How can a small protein cover a surface that mixes greasy side chains, charged groups and a strand whose backbone needs hydrogen-bond partners? That is the problem posed by this site on an HTH cro/C1-type domain-containing protein from Pseudomonadota.

Target sequence: MNTRYPLKTLSQLRPLLVGFRKKQGLTQKEVSARLGVTQQTYARLEANPETASIERLFRVFNVLGIEMTLCETQAAESDAPARDDSPARREAW

Starting minibinder: SKYITLTITLTPVKNGGPVKAVIVVVVPIDDEELLRELLRFLRSMLRETERALRENPNDELAPQYRRFIRQARRIIRVIERILARFHH

Structure prediction before any mutation:
Amino acid sequence: MNTRYPLKTLSQLRPLLVGFRKKQGLTQKEVSARLGVTQQTYARLEANPETASIERLFRVFNVLGIEMTLCETQAAESDAPARDDSPARREAW
Amino acid sequence: SKYITLTITLTPVKNGGPVKAVIVVVVPIDDEELLRELLRFLRSMLRETERALRENPNDELAPQYRRFIRQARRIIRVIERILARFHH
């Protein structure tokens, strides 16, 4: 069992990788050449990004001109009907 | 708060334009199993990124690795704090 990425979160990258590559006008062969891998190796990664190492994903994103970052929020649904701006929100401005 | 949301953002590097794509993972804070799975996922990414940075500190991507490491560590701490409430 492959458990490198136990959540299927990264499988959502597949349509995004294809989309970013096509927007750049790049073929899989061109991306693979820039990565220093075979076209088959890149095609497999593009089809199954959840199996790739994080370092390999960073390299692919760099070739496609994008950066991957993380952000977390705790979904504090807005306090009751918007009564006033929370102090934290005002402090951010 | 009832949820923690992890957002994975793909942003253009050169143009600094708006966010191009977002992957969102929403986890109820009372779902211990999913929180631990998310924690395992983040720890794996963190460890691999730290290794990449150590192996080549002058990597063109090193600034991205440092930012990602900082972000992952912050999120891991939040999840660990939530999980501490599940001692039973």

All structures are computed, and each binding verdict rests on those models rather than on measurement. Substitutions are always in the binder, and each design is built from, and compared with, the best design so far.

## Design 1

What does Lys20Val/Phe68Leu/Gln71Leu do to binding?

Result: Predicted affinity decreases. In the binder's second helix, Leu68 keeps the phenylalanine's partners, but Leu71 cannot make glutamine's hydrogen bond to the target Leu70 backbone. That loss may outweigh Val20's new contact with target Phe20.

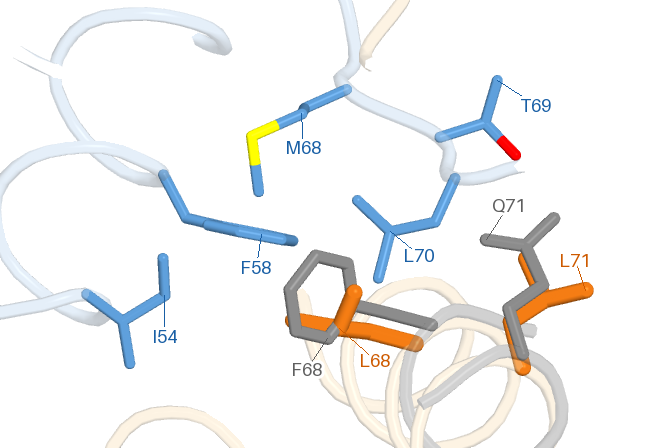
Phe68Leu/Gln71Leu near target Phe58, Met68 and Leu70, with old side chains gray, new ones orange and target residues blue. These views use one predicted model apiece and draw its polar contacts as dashes; the text follows the consensus of the predictions, so the two can differ.

## Design 2

How does Tyr3Lys/Ala21Val/Gln64Lys fare?

Result: It is predicted to bind worse. Lys3 gains a backbone hydrogen bond with target Ala75, Lys64 meets target Phe58, and Val21 keeps alanine's partners. These contacts do not explain the decline.

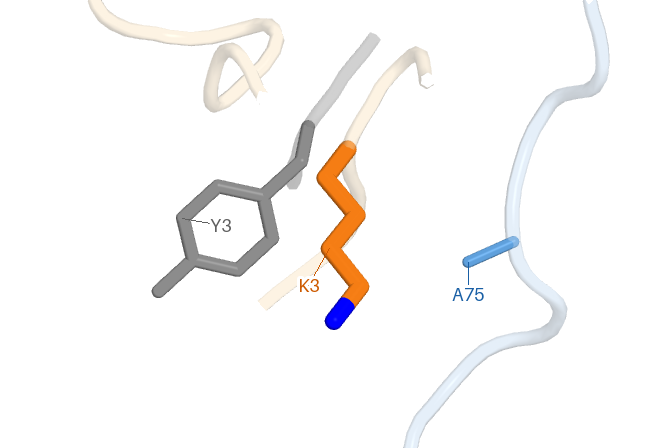
Tyr3Lys beside target Ala75.

## Design 3

What follows from Asp59Asn/Arg67Gln/Phe68Gln?

Result: Predicted binding is far weaker, and the binder cannot be placed reliably. Neutral amides cannot keep the salt bridges to target Arg59 and Glu67, and Gln68 probably suits the nonpolar target Phe58, Met68 and Leu70 poorly.

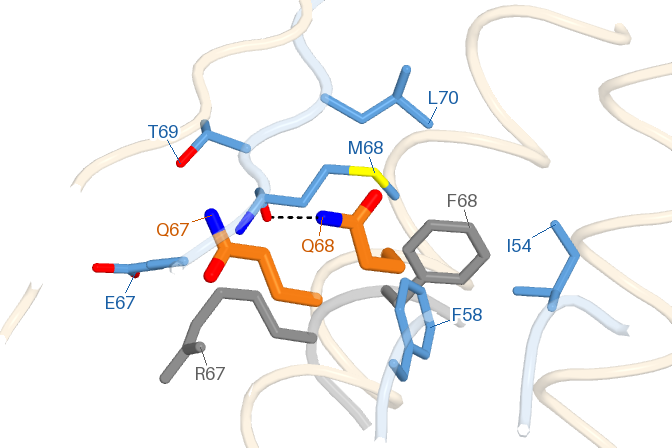
Arg67Gln/Phe68Gln near target Phe58, Glu67 and Met68.

## Design 4

Does Thr11Val/Arg40His/Phe68Val change binding?

Result: Predicted affinity is about the same, so the starting design stays. Val11 keeps the backbone hydrogen bond with target Glu67, and His40 reaches target Pro6. Val68 retains target Phe58 but loses Met68 and Leu70, suggesting that the ring is not essential.

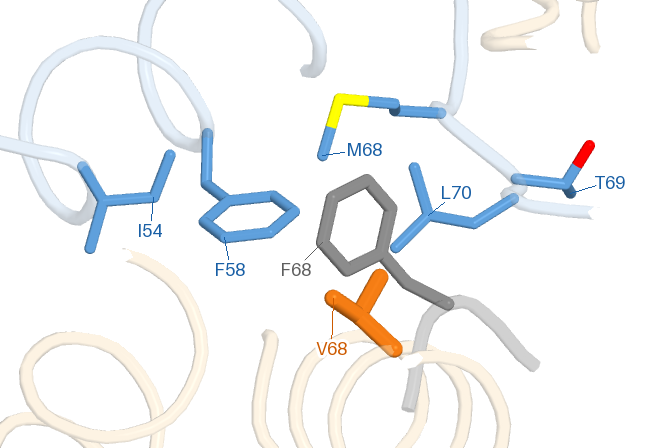
Phe68Val near target Phe58, Met68 and Leu70.

## Design 5

What happens with Pro12Ala/Glu37Arg/Leu61Tyr?

Result: The set is predicted to impair binding. The binder shifts, Ala12 meets target Phe20, and Arg37 trades target Pro6 and Leu7 for Tyr5. Tyr61, perhaps too bulky, loses leucine's hold on target Phe58, Arg59 and Asn62.

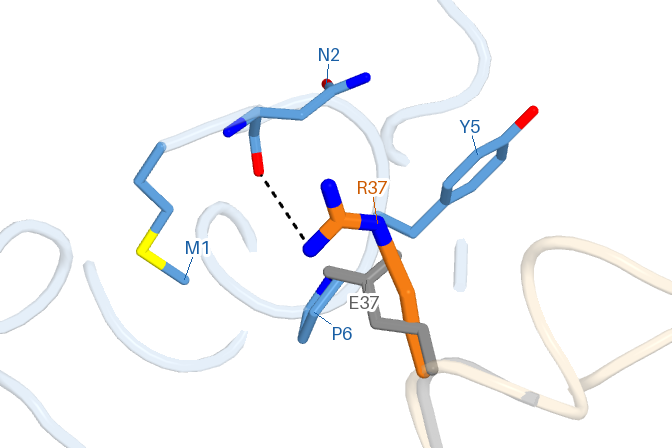
Glu37Arg near target Tyr5 and Pro6, with the old binder overlaid on the new pose.

## Design 6

How does Thr5Ile/Leu6Val/Val25Ile compare?

Result: Predicted affinity increases, and these strand substitutions are carried forward. Ile5 keeps its backbone hydrogen bond with target Thr73 and adds packing against Thr73 and Pro81. Ile25 stays on target Thr9, while Val6 leaves target Leu70. Added nonpolar contact may help, though no substitution is tested alone.

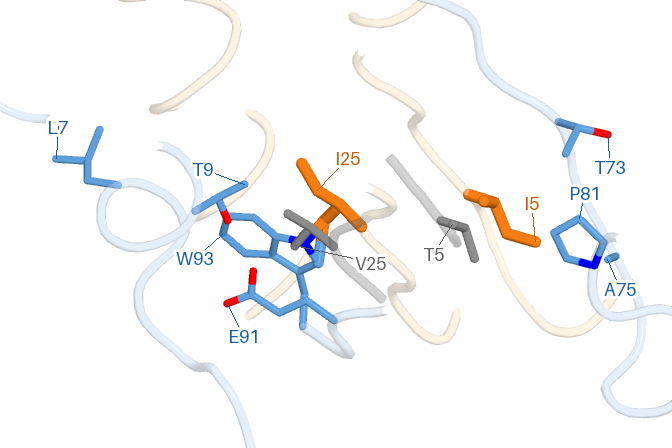
Thr5Ile/Val25Ile near target Thr9, Thr73 and Pro81.

## Design 7

What is the effect of Val27Asp/Glu48Ile/Leu61Ile?

Result: Predicted affinity decreases sharply, and no dependable arrangement emerges. Ile48, in the first helix, cannot replace glutamate's hydrogen bond to the target Ile54 backbone. Altered branching at binder position 61, or charge at the previously noncontacting position 27, may also matter.

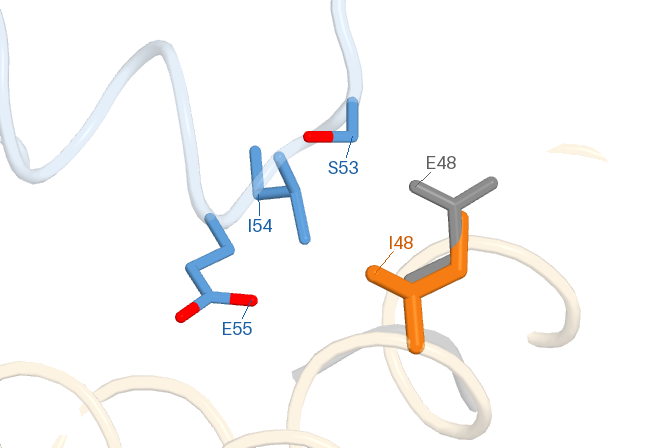
Glu48Ile overlaid on the earlier pose, near target Ser53, Ile54 and Glu55.

## Design 8

Does Ala21Leu/Phe41Tyr/Glu48Asp alter binding?

Result: Predicted binding is weaker. Leu21 contacts target Phe20 instead of Leu16, and Tyr41 adds target Leu7. Asp48 loses the hydrogen bond to target Ile54, plausibly because it is one carbon shorter than glutamate.

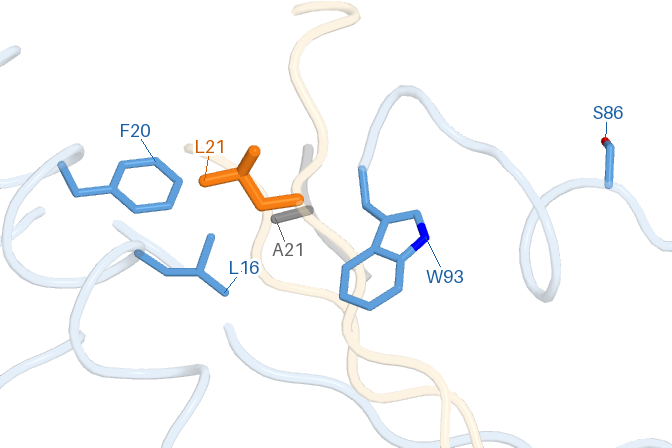
Ala21Leu near target Leu16 and Phe20.

## Design 9

What comes of Ala21Met/Ala52Glu/Glu60Lys?

Result: The design is predicted to bind far worse. Although Met21 adds contact with target Phe20, Glu52 puts negative charge beside target Glu55, and Lys60 loses a loop hydrogen bond to target Asn62. Repulsion and the missing bond may both contribute.

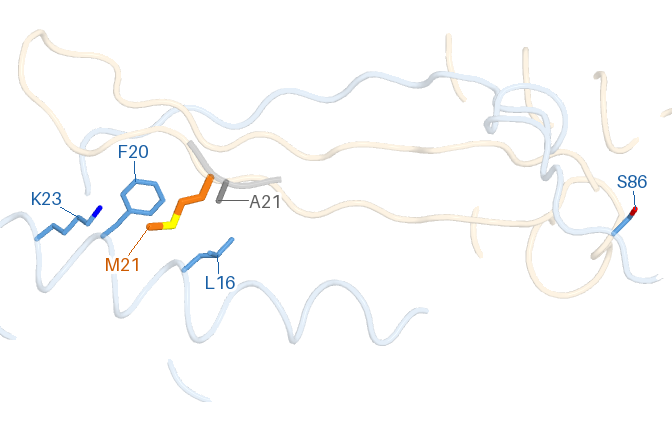
Ala21Met near target Leu16, Phe20 and Lys23.

## Design 10

How does Thr49Leu/Leu61Ser/Ile75Lys perform?

Result: It is predicted to impair binding greatly. Leu49 settles against target Ile54 and Phe58, but Ser61 and Lys75 give up most of their predecessors' packing, including on target Phe58 and Leu70. The binder shifts and loses backbone bonds to target Thr73 and Ala75, suggesting that the replaced nonpolar side chains help seat it.

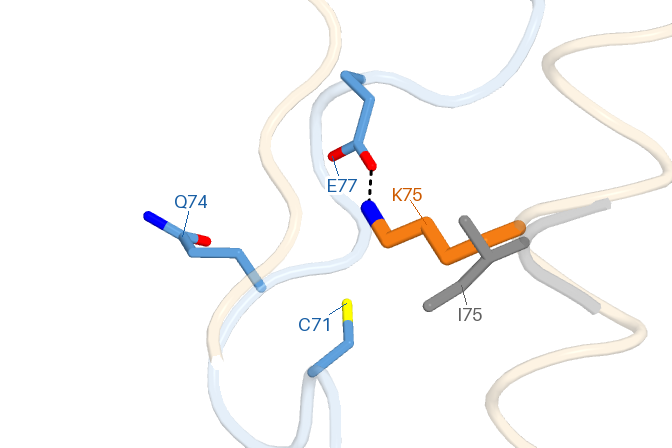
Ile75Lys near target Cys71 and Gln74, with the old binder overlaid on the new pose.

## Design 11

What does Ile8Val/Met45Glu/Phe68Val do?

Result: Predicted binding is much weaker, leaving the binder's position uncertain. Because Val68 is tolerated in Design 4, suspicion falls on Glu45, a charge where methionine touched target Ile54, or on shrinking both Ile8 and Phe68, which share target Met68 and Leu70.

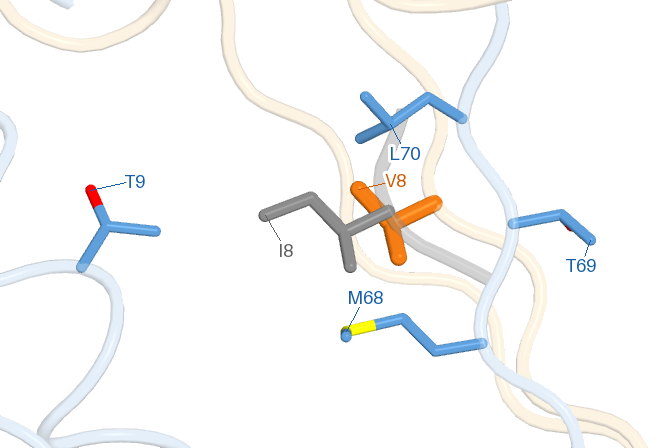
Ile8Val overlaid on the earlier pose, near target Met68 and Leu70.

## Design 12

What follows from Tyr3Gln/Thr11Arg/Val78His?

Result: Predicted binding is essentially unchanged, and the set is not kept. Gln3 loses the backbone bond to target Ala75, perhaps offset by His78's new hydrogen bond to target Glu72. Arg11 preserves backbone pairing with target Glu67.

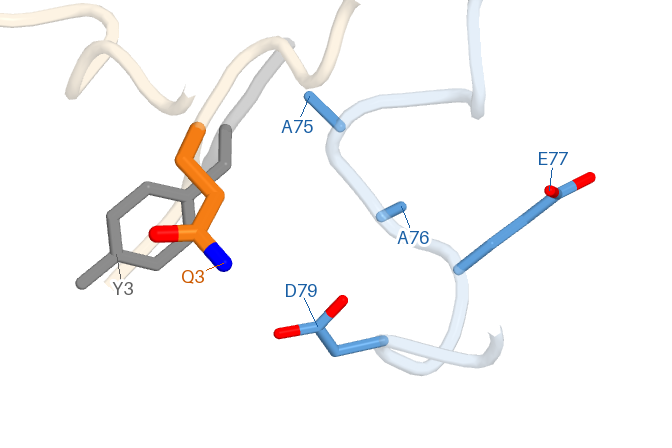
Tyr3Gln near target Ala75, Ala76 and Glu77.

## Design 13

How does Thr9Ser/Lys20Glu/Leu34Gly fare?

Result: It is predicted to bind better and becomes the best design so far. On the second strand, where lysine had no steady partner, Glu20 forms a salt bridge with target Lys23 and rests against Phe20. Ser9 keeps the backbone bond to target Thr69, while Gly34 loses target Arg4. The charge pairing is a plausible, unproven cause.

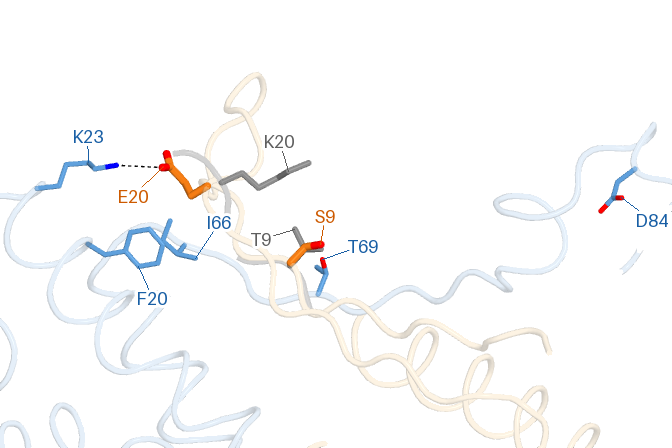
Thr9Ser/Lys20Glu near target Phe20, Lys23 and Thr69.

## Design 14

What happens with Tyr65His/Arg67Thr/Gln71Leu?

Result: Predicted affinity decreases steeply, with no trustworthy model of the complex. The replaced residues supplied packing on target Phe58, a salt bridge to target Glu67 and a hydrogen bond to target Leu70. Disturbing them together probably unseats the second helix.

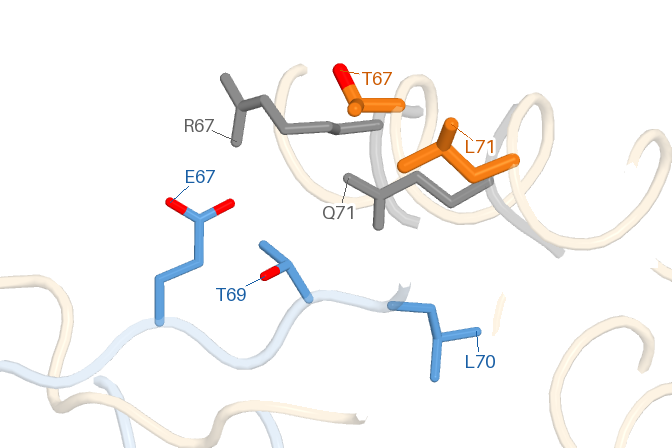
Arg67Thr/Gln71Leu overlaid on the earlier pose, near target Glu67, Thr69 and Leu70.

## Design 15

What is the effect of Glu48Trp/Thr49Tyr/Leu61Tyr?

Result: Predicted binding is far weaker. The binder moves, possibly to accommodate the large rings. Trp48 abandons target Ile54 for Arg59 and Asn62, Tyr49 reaches target Met68, and Tyr61 moves from the target Phe58 patch to Gly65.

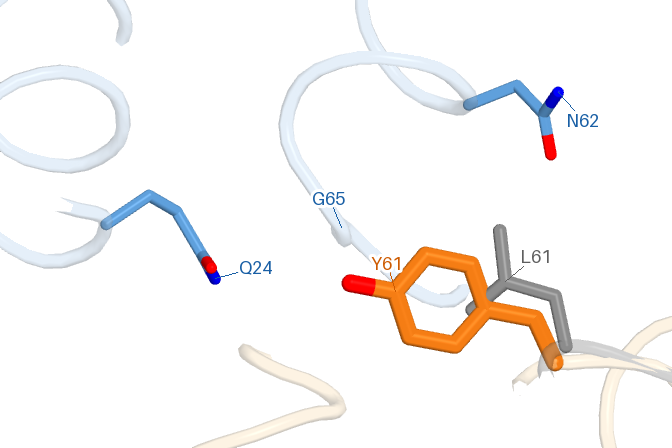
Leu61Tyr near target Asn62 and Gly65, with the old binder overlaid on the new pose.

## Design 16

How does Ile4Leu/Val24Pro/Ile29Val compare?

Result: The set is predicted to improve binding and is kept. Leu4 lies against target Glu72, which isoleucine only grazed, and binder Leu10 regains target Leu16. Pro24, like valine, has no steady contact, and Val29 merely brushes target Gln74, so any effect from them may be indirect.

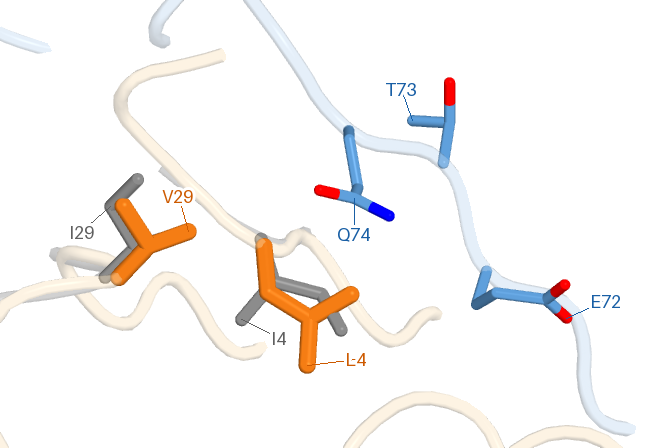
Ile4Leu/Ile29Val near target Glu72, Thr73 and Gln74.

## What the predictions favor

The best design overall combines Designs 6, 13 and 16 and is predicted to bind far better than the start.

Final sequence: SKYLIVTISLTPVKNGGPVEAVIPIVVPVDDEEGLRELLRFLRSMLRETERALRENPNDELAPQYRRFIRQARRIIRVIERILARFHH

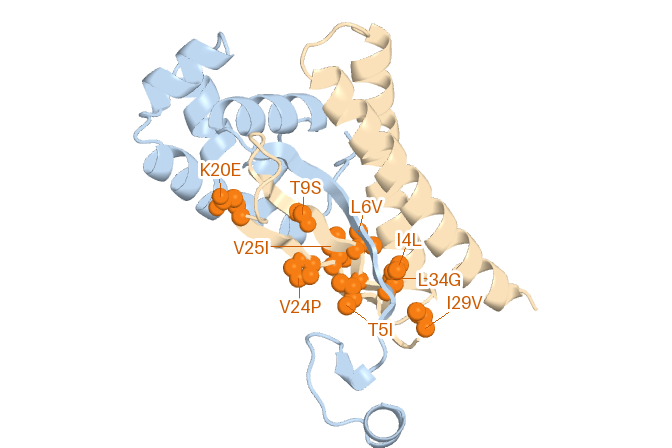
The final complex, with the target pale blue, the binder pale orange and side chains changed from the start as orange spheres.

The predictions favor a binder strand whose odd-numbered positions from 3 to 13 pair with the target backbone from Ala75 to Gly65. Side chains can vary at binder positions 5, 9 and 11 without breaking that pairing. Nonpolar binder residues cover the neighboring surface: Ile8 and Leu10 on target Met68, Ile23 on target Leu13, Met45 on target Ile54, Leu61 and Phe68 on target Phe58, and Ile75 on target Leu70.

Around this core, the models favor binder Glu48 and Gln71 for hydrogen bonds to the target backbone, acids at binder positions 20 and 59 facing target Lys23 and Arg59, and binder Arg67 facing target Glu67. They disfavor enlarging binder Ala21, replacing Leu61, putting charge at positions 45 or 75, and adding an acid beside target Glu55. Because substitutions always come in groups, each single-position preference remains an inference.